# Recognizing the C-terminal helix of a Bacillota nucleotide kinase

A tyrosine on the C-terminal helix of this Bacillota nucleotide kinase is the landmark of the binding site. Aliphatic side chains lie around it, with polar and charged residues at the margins. The binder is a helical miniprotein of 73 residues. Every structure here, and the direction of every change in binding, is a computational prediction that no measurement has confirmed.

Target sequence: MHIFLTGEIQVGKSTIVDKALALCQVTYAGFRTYFGPDRGSPNRRLYLAAASGEKVYQEENSVVHFSENSPPQVFTERFDGYGAELVRCAGNQAQLIVMDECGSLEREALVFQQEILAAIEGPVPILGVIKQASSGWTDRIRCHPKVKLVSVCRENRDALPHIIALYLQQCL

Starting binder: QEKKEELKKIIKKVFGKNSKEFKTLMKPADSPTDEDTLTVIIIIAVLIAEPRAKKNGDTKKQIKLLKKLLKKQ

Structure prediction before any mutation:
């Protein structure tokens, strides 16, 4: 069984993941996405990297370039290459797979999506995040019988790290 | 409110009132009722209890009650 967080932007979904992981000694792998120092800019870049490591802000791990007045430029080949490899290898490396965040930006990254869906069918538990304003391929995650979707709101977000950590400790 | 009290009784039977699981899961639920929070508690309780149910028939009965509460959400 897997847990995926969803909820409004700025509600703190990734913070809940980080706090839950800090509360237990589970080994984890997988991926996370994040903005760099330019996150306040309309021309910001989204990066993808291993979930368990320092944040890296290199051209090679930049997966989306945002522009003011233009659609985002998505580097589908970087999702399908590096991103898919992180997912493919995660189940053999750790007790838990982190997937923060799945959304519509990778909708054309079919290899990446296939690795995520294969990991969901696999035996290693997943702690993930799904962008609330996403649809299409992410609905395959939401509707999967092995996935439990958890809606984060202001009323529950402070309790969730401890509740999730209790579950993670049972997976050790 | 009725669902909250029923959930508390079930979790107490599965884990015991002095367990880490009961204290962690039900302490947030002592606040005003929040359907999203109750749903999360039910989901996590089932996920923790299912591996244990293989050895305990009473636990299997409580898991069925938890899943029934979840469907009513």
């Amino acid at each position: 069984m897997h847990i995926f967080l969803t909820g409004e932007i700025q509600v703190g979904k990734s913070t809940i993941v980080d706090k839950a992981l800090a509360l237990c000694q589970v080994t984890y792998a997988g991926f996370r996405t994040y903005f760099g120092p330019d996150r306040g800019s309309p021309n910001r870049r989204l990066y993808l990297a291993a979930a368990s490591g320092e944040k890296v802000y290199q051209e090679e791990n930049s997966v989306v370039h945002f522009s003011e007045n233009s659609p985002p430029q998505v580097f589908t080949e970087r999702f399908d290459g590096y991103g898919a490899e992180l997912v493919r290898c995660a189940g053999n490396q750790a007790q838990l797979i982190v997937m923060d965040e799945c959304g519509s930006l990778e909708r054309e990254a079919l290899v990446f999506q296939q690795e995520i869906l294969a990991a969901i069918e696999g035996p290693v538990p997943i702690l993930g995040v799904i962008k609330q304003a996403s649809s299409g391929w992410t609905d395959r995650i939401r509707c999967h019988p092995k996935v439990k979707l958890v809606s984060v709101c202001r009323e529950n977000r402070d309790a969730l790290p401890h509740i999730i950590a209790l579950y993670l400790q049972q997976c050790l | 409110q009725e669902k909250k009290e029923e959930l508390k009784k079930i979790i107490k039977k599965v884990f015991g009132k002095n367990s880490k699981e009961f204290k962690t899961l039900m302490k947030p639920a002592d606040s005003p009722t929040d359907e999203d929070t109750l749903t999360v508690i039910i989901i996590i309780a089932v996920l923790i209890a299912e591996p244990r149910a293989k050895k305990n028939g009473d636990t299997k009965k409580q898991i069925k009650l938890l899943k029934k509460l979840l469907k009513k959400q």

The tyrosine is Y167. The target residues discussed are M1, I3 and those from K148 onward; all others belong to the binder. Initially, the binder's second helix lays K20, E21, T24 and L25 against target L166. Its third helix runs V40, I43, I44, L47 and I48 across a surface that includes target I3, K148, V150, I163 and Y167. Each trial mutates the working design, the best so far, and is compared with it.

## The third helix and its neighbours

Trial 1 changes T to A at position 37, near the start of the third helix, and predicted affinity decreases sharply. T37 only grazes target N156, yet with alanine the binder cannot be placed reliably. So light a contact does not explain a loss this large. The starting design stays.

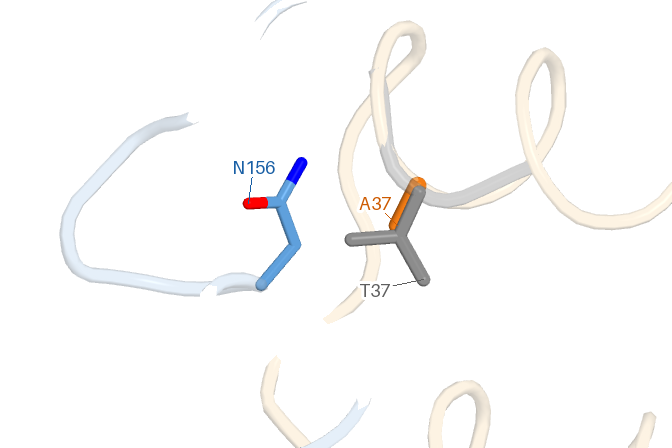
T to A at position 37, overlaid on the earlier pose near target N156, with the old side chain gray, the new one orange and target residues blue. In every panel, a dashed line is a polar contact in that particular model; only those that persist from model to model count as bonds in the text.

Trial 2 combines P to K at position 28, V to A at position 40 and I to V at position 48. The modelled interface deteriorates severely, leaving no dependable binding arrangement. P28, in the second helix, had brushed target A159, while V40 had covered V150 and L160, and I48 had met L166 and Y167. Shrinking two nonpolar side chains and adding a charge could each do harm, and all three mutations are dropped.

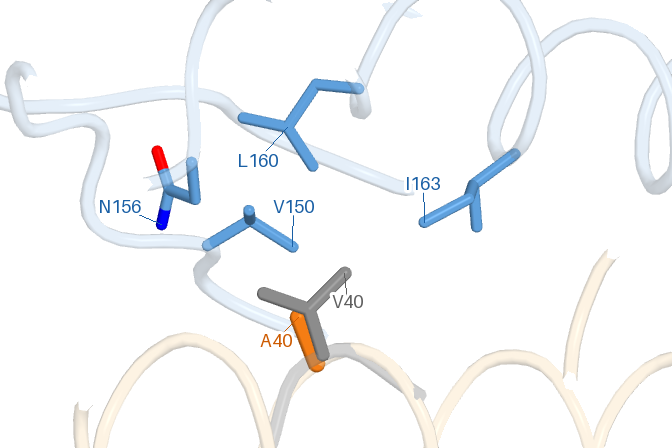
V to A at position 40, overlaid on the earlier pose beside target V150, N156, L160 and I163.

Trial 3 pairs I to E at position 43 with I to F at position 44, and is predicted to boost binding greatly. Where I44 reached target I3 and I163, F44 also reaches V150, I164 and Y167, suggesting that the ring fills a hydrophobic pocket more completely. E43 keeps the contact with target K148 and offers it an opposite charge. The backbone of binder I48 gains a hydrogen bond to Q170, although K20 loses one to Q169, V40 leaves L160 and L47 leaves I3. The mutations share the credit, and both enter the working design.

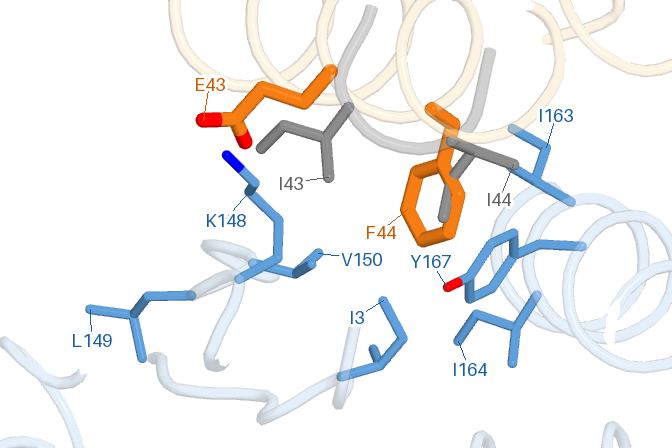
I to E at position 43 and I to F at position 44, with target I3, K148, V150, I163, I164 and Y167.

In trial 4, P to L at position 28 accompanies E to R at position 43. Predicted affinity decreases steeply, and no trustworthy complex emerges. Arginine would put a positive charge beside target K148, and leucine adds bulk where proline just skimmed A159. Either might be responsible, and neither is kept.

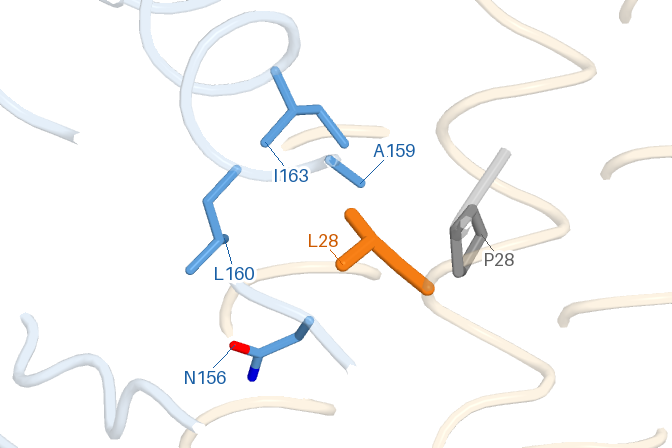
P to L at position 28, with target N156, A159, L160 and I163.

Trial 5 makes P to G at position 32 and F to W at position 44. The modelled interface deteriorates markedly. W44 retains the phenylalanine's partners and adds target L160, but binder V40 parts from V150 and T37 from N156. In the binder's loop, G32 gives up proline's faint touch on E155. The larger ring may displace its neighbours, or glycine may loosen the loop; the pair is discarded.

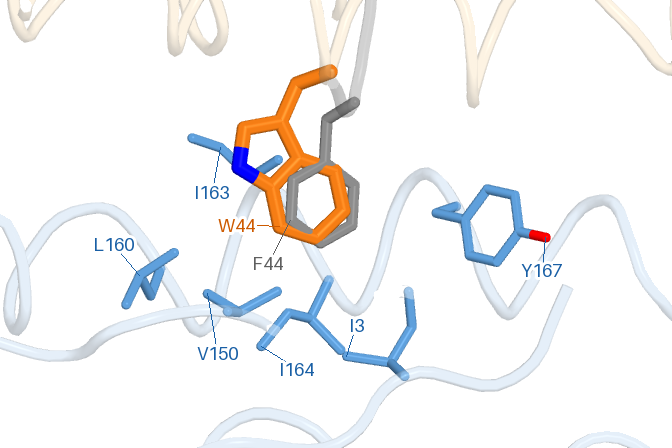
F to W at position 44, among target I3, V150, L160, I163, I164 and Y167.

Trial 6, E to R at position 43 with L to I at position 47, is predicted to diminish binding. R43 trades contact with target K148 for a hydrogen bond to the L149 backbone. I47 also loses K148, while keeping M1 and Y167. Target Q170 gains a hydrogen bond from binder E21 but loses the one to the I48 backbone. Abandoning K148 is a plausible cost, and the working design is unchanged.

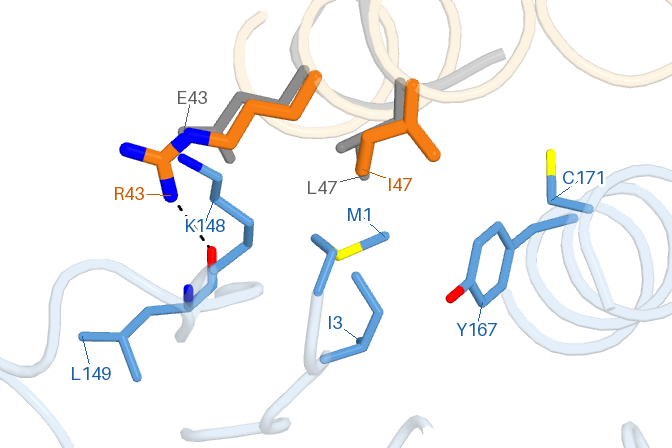
E to R at position 43 and L to I at position 47, with target M1, K148, L149 and Y167.

## The surface around target L160 and I163

Trial 7 alters the second helix, with T to V at position 24 and P to L at position 28. Predicted affinity decreases. V24 holds target H162 and L166 but lets go of I163, while L28 leans on A159 and I163. Binder I41 also reaches I163 and T37 hydrogen bonds to the E155 backbone, but V40 loses V150. The added contacts do not account for the decline, and both mutations are set aside.

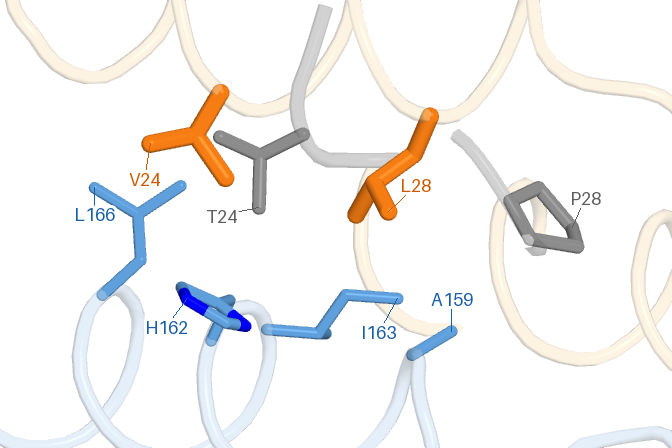
T to V at position 24 and P to L at position 28, facing target A159, H162, I163 and L166.

Trial 8 changes only V to T at position 40, and the modelled interface improves. Valine rested on target V150; threonine hydrogen bonds to N156 and touches L160. Similar in shape but carrying a hydroxyl, it seems suited to this border between polar and nonpolar surface. Binder L25 now meets I163, and D36 meets C153, though close to the like charge of E155. T37 no longer lies against N156. T40 is carried forward.

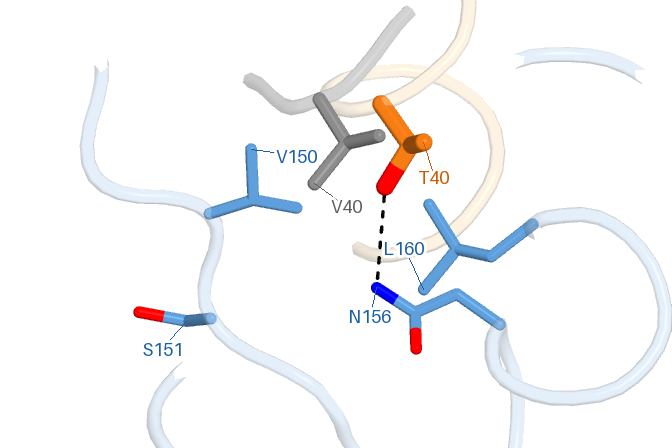
V to T at position 40, with target V150, S151, N156 and L160.

With P to A at position 28, trial 9 is predicted to diminish binding. Proline sat against target A159, whereas alanine contacts I163. Binder L25 loses I163 and D36 loses C153, while T37 returns to N156. Since variants with larger and smaller replacements all fare worse, proline's particular shape may help seat the second helix. P28 stays.

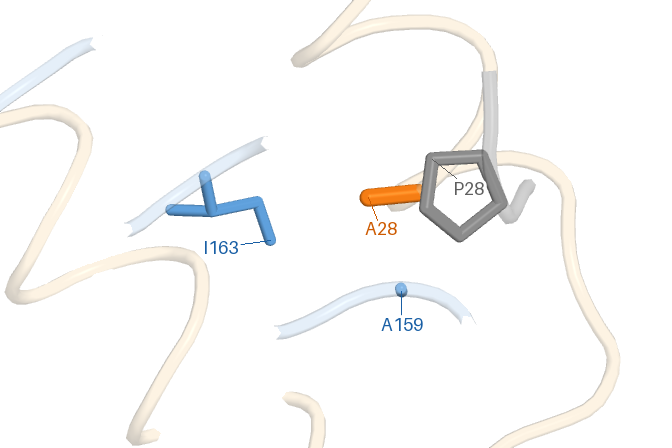
P to A at position 28, beside target A159 and I163.

## Around target K148 and Y167

Trial 10 introduces E to Y at position 43, and predicted affinity decreases. In the current working design, E43 forms a salt bridge with target K148. Tyrosine still lies against the lysine but cannot pair with its charge. Smaller rearrangements follow, including binder D36 moving from C153 to S151. The lost salt bridge is the likeliest cause, consistent with the arginine variants, so glutamate remains.

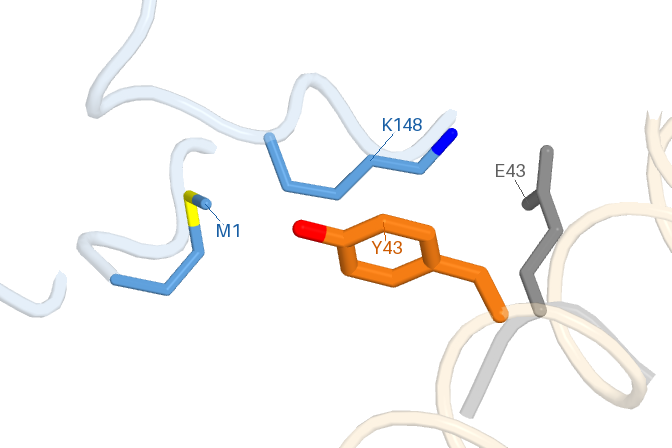
E to Y at position 43, with target M1 and K148.

Trial 11 makes I to H at position 48. The modelled interface deteriorates substantially. Histidine keeps the isoleucine's partners, target L166 and Y167, and still hydrogen bonds to Q170. Farther away, binder D36 leaves C153, and T37 loses the hydrogen bond it makes to the E155 backbone in the working design. A polar ring probably suits this hydrophobic patch less well than isoleucine, which is retained.

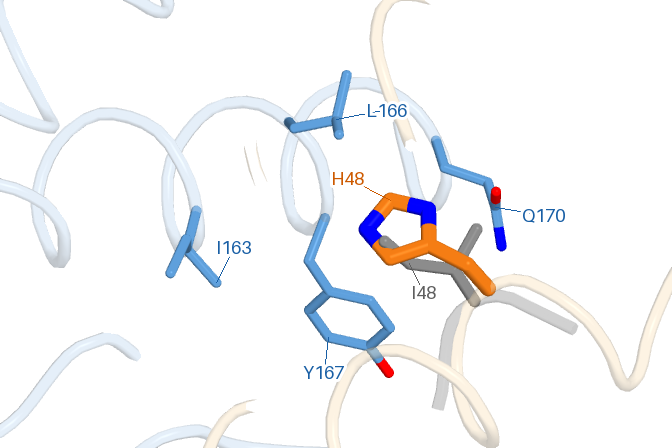
I to H at position 48, with target I163, L166, Y167 and Q170.

Trial 12 joins E to Q at position 21 with F to Y at position 44, and is predicted to diminish binding drastically. The binder finds no convincing position on the target. E21 had rested against target L166, and F44 had occupied the hydrophobic pocket. Burying a hydroxyl there is the more natural suspect, although the trial does not isolate it. Neither mutation is adopted.

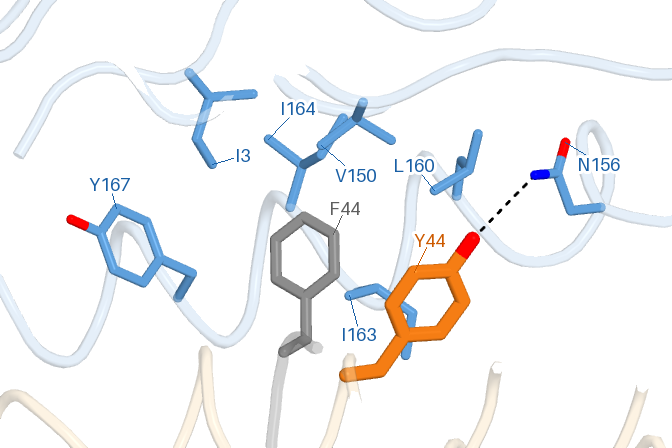
F to Y at position 44, with target I3, V150, N156, L160, I163, I164 and Y167.

Trial 13, N to G at position 18, leaves predicted affinity essentially level. Neither residue at this binder loop position makes lasting contact with the target, which fits the neutral result. The working design keeps asparagine.

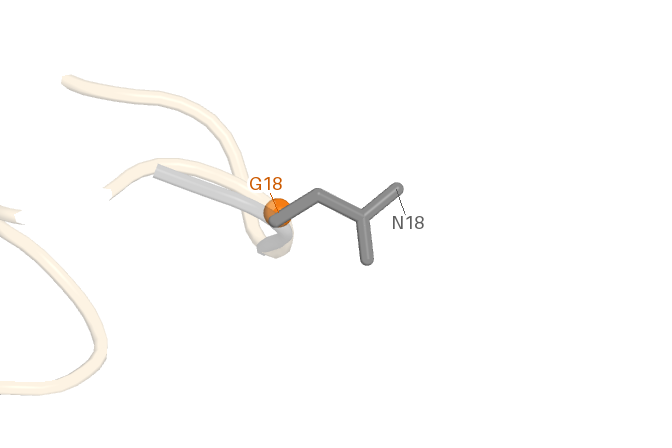
N to G at position 18, with no target residue near enough to be drawn.

Trial 14 takes L to I at position 47 on its own, and predicted affinity decreases strongly. Leucine spans target M1, K148 and Y167, while isoleucine reaches only Y167. Binder D36 also loses C153, and T37 its hydrogen bond to E155. Branching closer to the backbone appears to cost reach, in line with the loss of K148 in trial 6. Leucine stays.

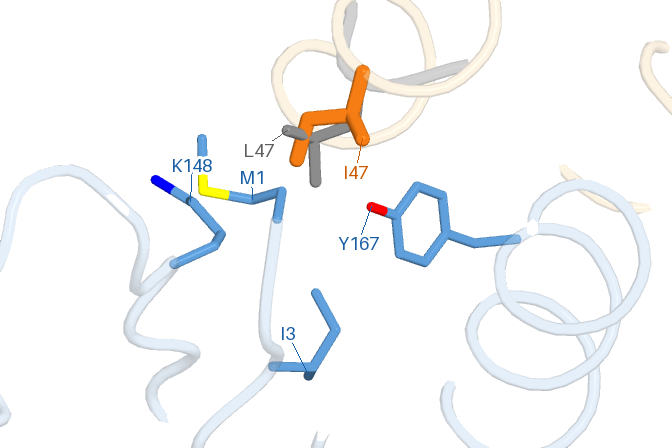
L to I at position 47, with target M1, I3, K148 and Y167.

## The loop at target E155

Trial 15 brings together K to A at position 12, E to Q at position 21 and D to S at position 34. The modelled interface improves. Position 12, in the first helix, has no stable target contact in either form. Q21 keeps target L166, S34 keeps E155, and binder R52 loses its hydrogen bond to Q170. Removing an acid beside E155 may ease repulsion, but no mutation can be credited alone. All three are kept, and the presence of Q21 strengthens the suspicion against Y44 in trial 12.

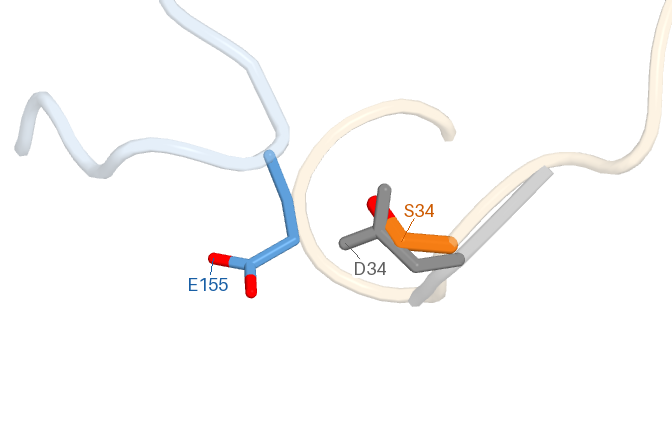
D to S at position 34, beside target E155.

Trial 16 applies T to A at position 37 to this new working design, and is predicted to diminish binding. Threonine hydrogen bonds to the backbone of target E155, whereas alanine merely brushes E155 and N156. Binder T24 gains I163, evidently without compensating. The missing hydrogen bond may contribute, though it cannot explain trial 1, where that bond was not seen. T37 is retained.

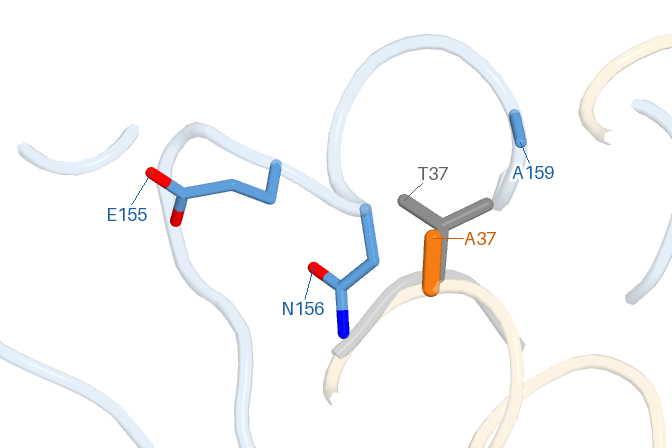
T to A at position 37, with target E155, N156 and A159.

## The interface as a whole

The best design overall comes from trial 15 and carries the new residues A12, Q21, S34, T40, E43 and F44. Its interface is modelled with confidence, and its predicted affinity is far above that of the starting binder.

Final binder: QEKKEELKKIIAKVFGKNSKQFKTLMKPADSPTSEDTLTTIIEFAVLIAEPRAKKNGDTKKQIKLLKKLLKKQ

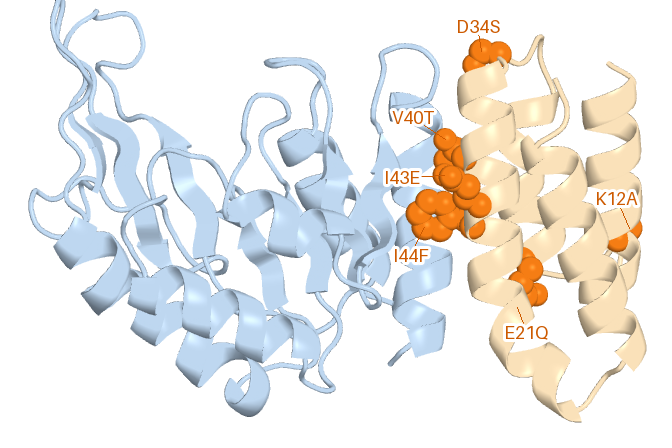
The whole final complex, with the target pale blue, the binder pale orange and side chains that differ from the start as orange spheres.

The predictions favor a hydrophobic centre of well-matched shape. Binder position 44 suits phenylalanine, set among target I3, V150, I163, I164 and Y167. Position 47 prefers leucine, reaching M1, K148 and Y167, and position 48 prefers isoleucine against L166 and Y167. On the second helix, K20, Q21, T24 and L25 cover the target's helix, with proline favored at position 28 beside A159.

At the margins, the predictions favor specific polar partners: glutamate at position 43 for target K148, threonine at 40 for N156 and threonine at 37 for the E155 backbone. A neutral residue at position 34 may also help.

They argue against isoleucine at 47, histidine at 48, tyrosine at 43 and alanine at 28 or 37. Tryptophan or tyrosine at 44, arginine at 43 and bulky residues at 28 also look best avoided, although these appear only alongside other mutations.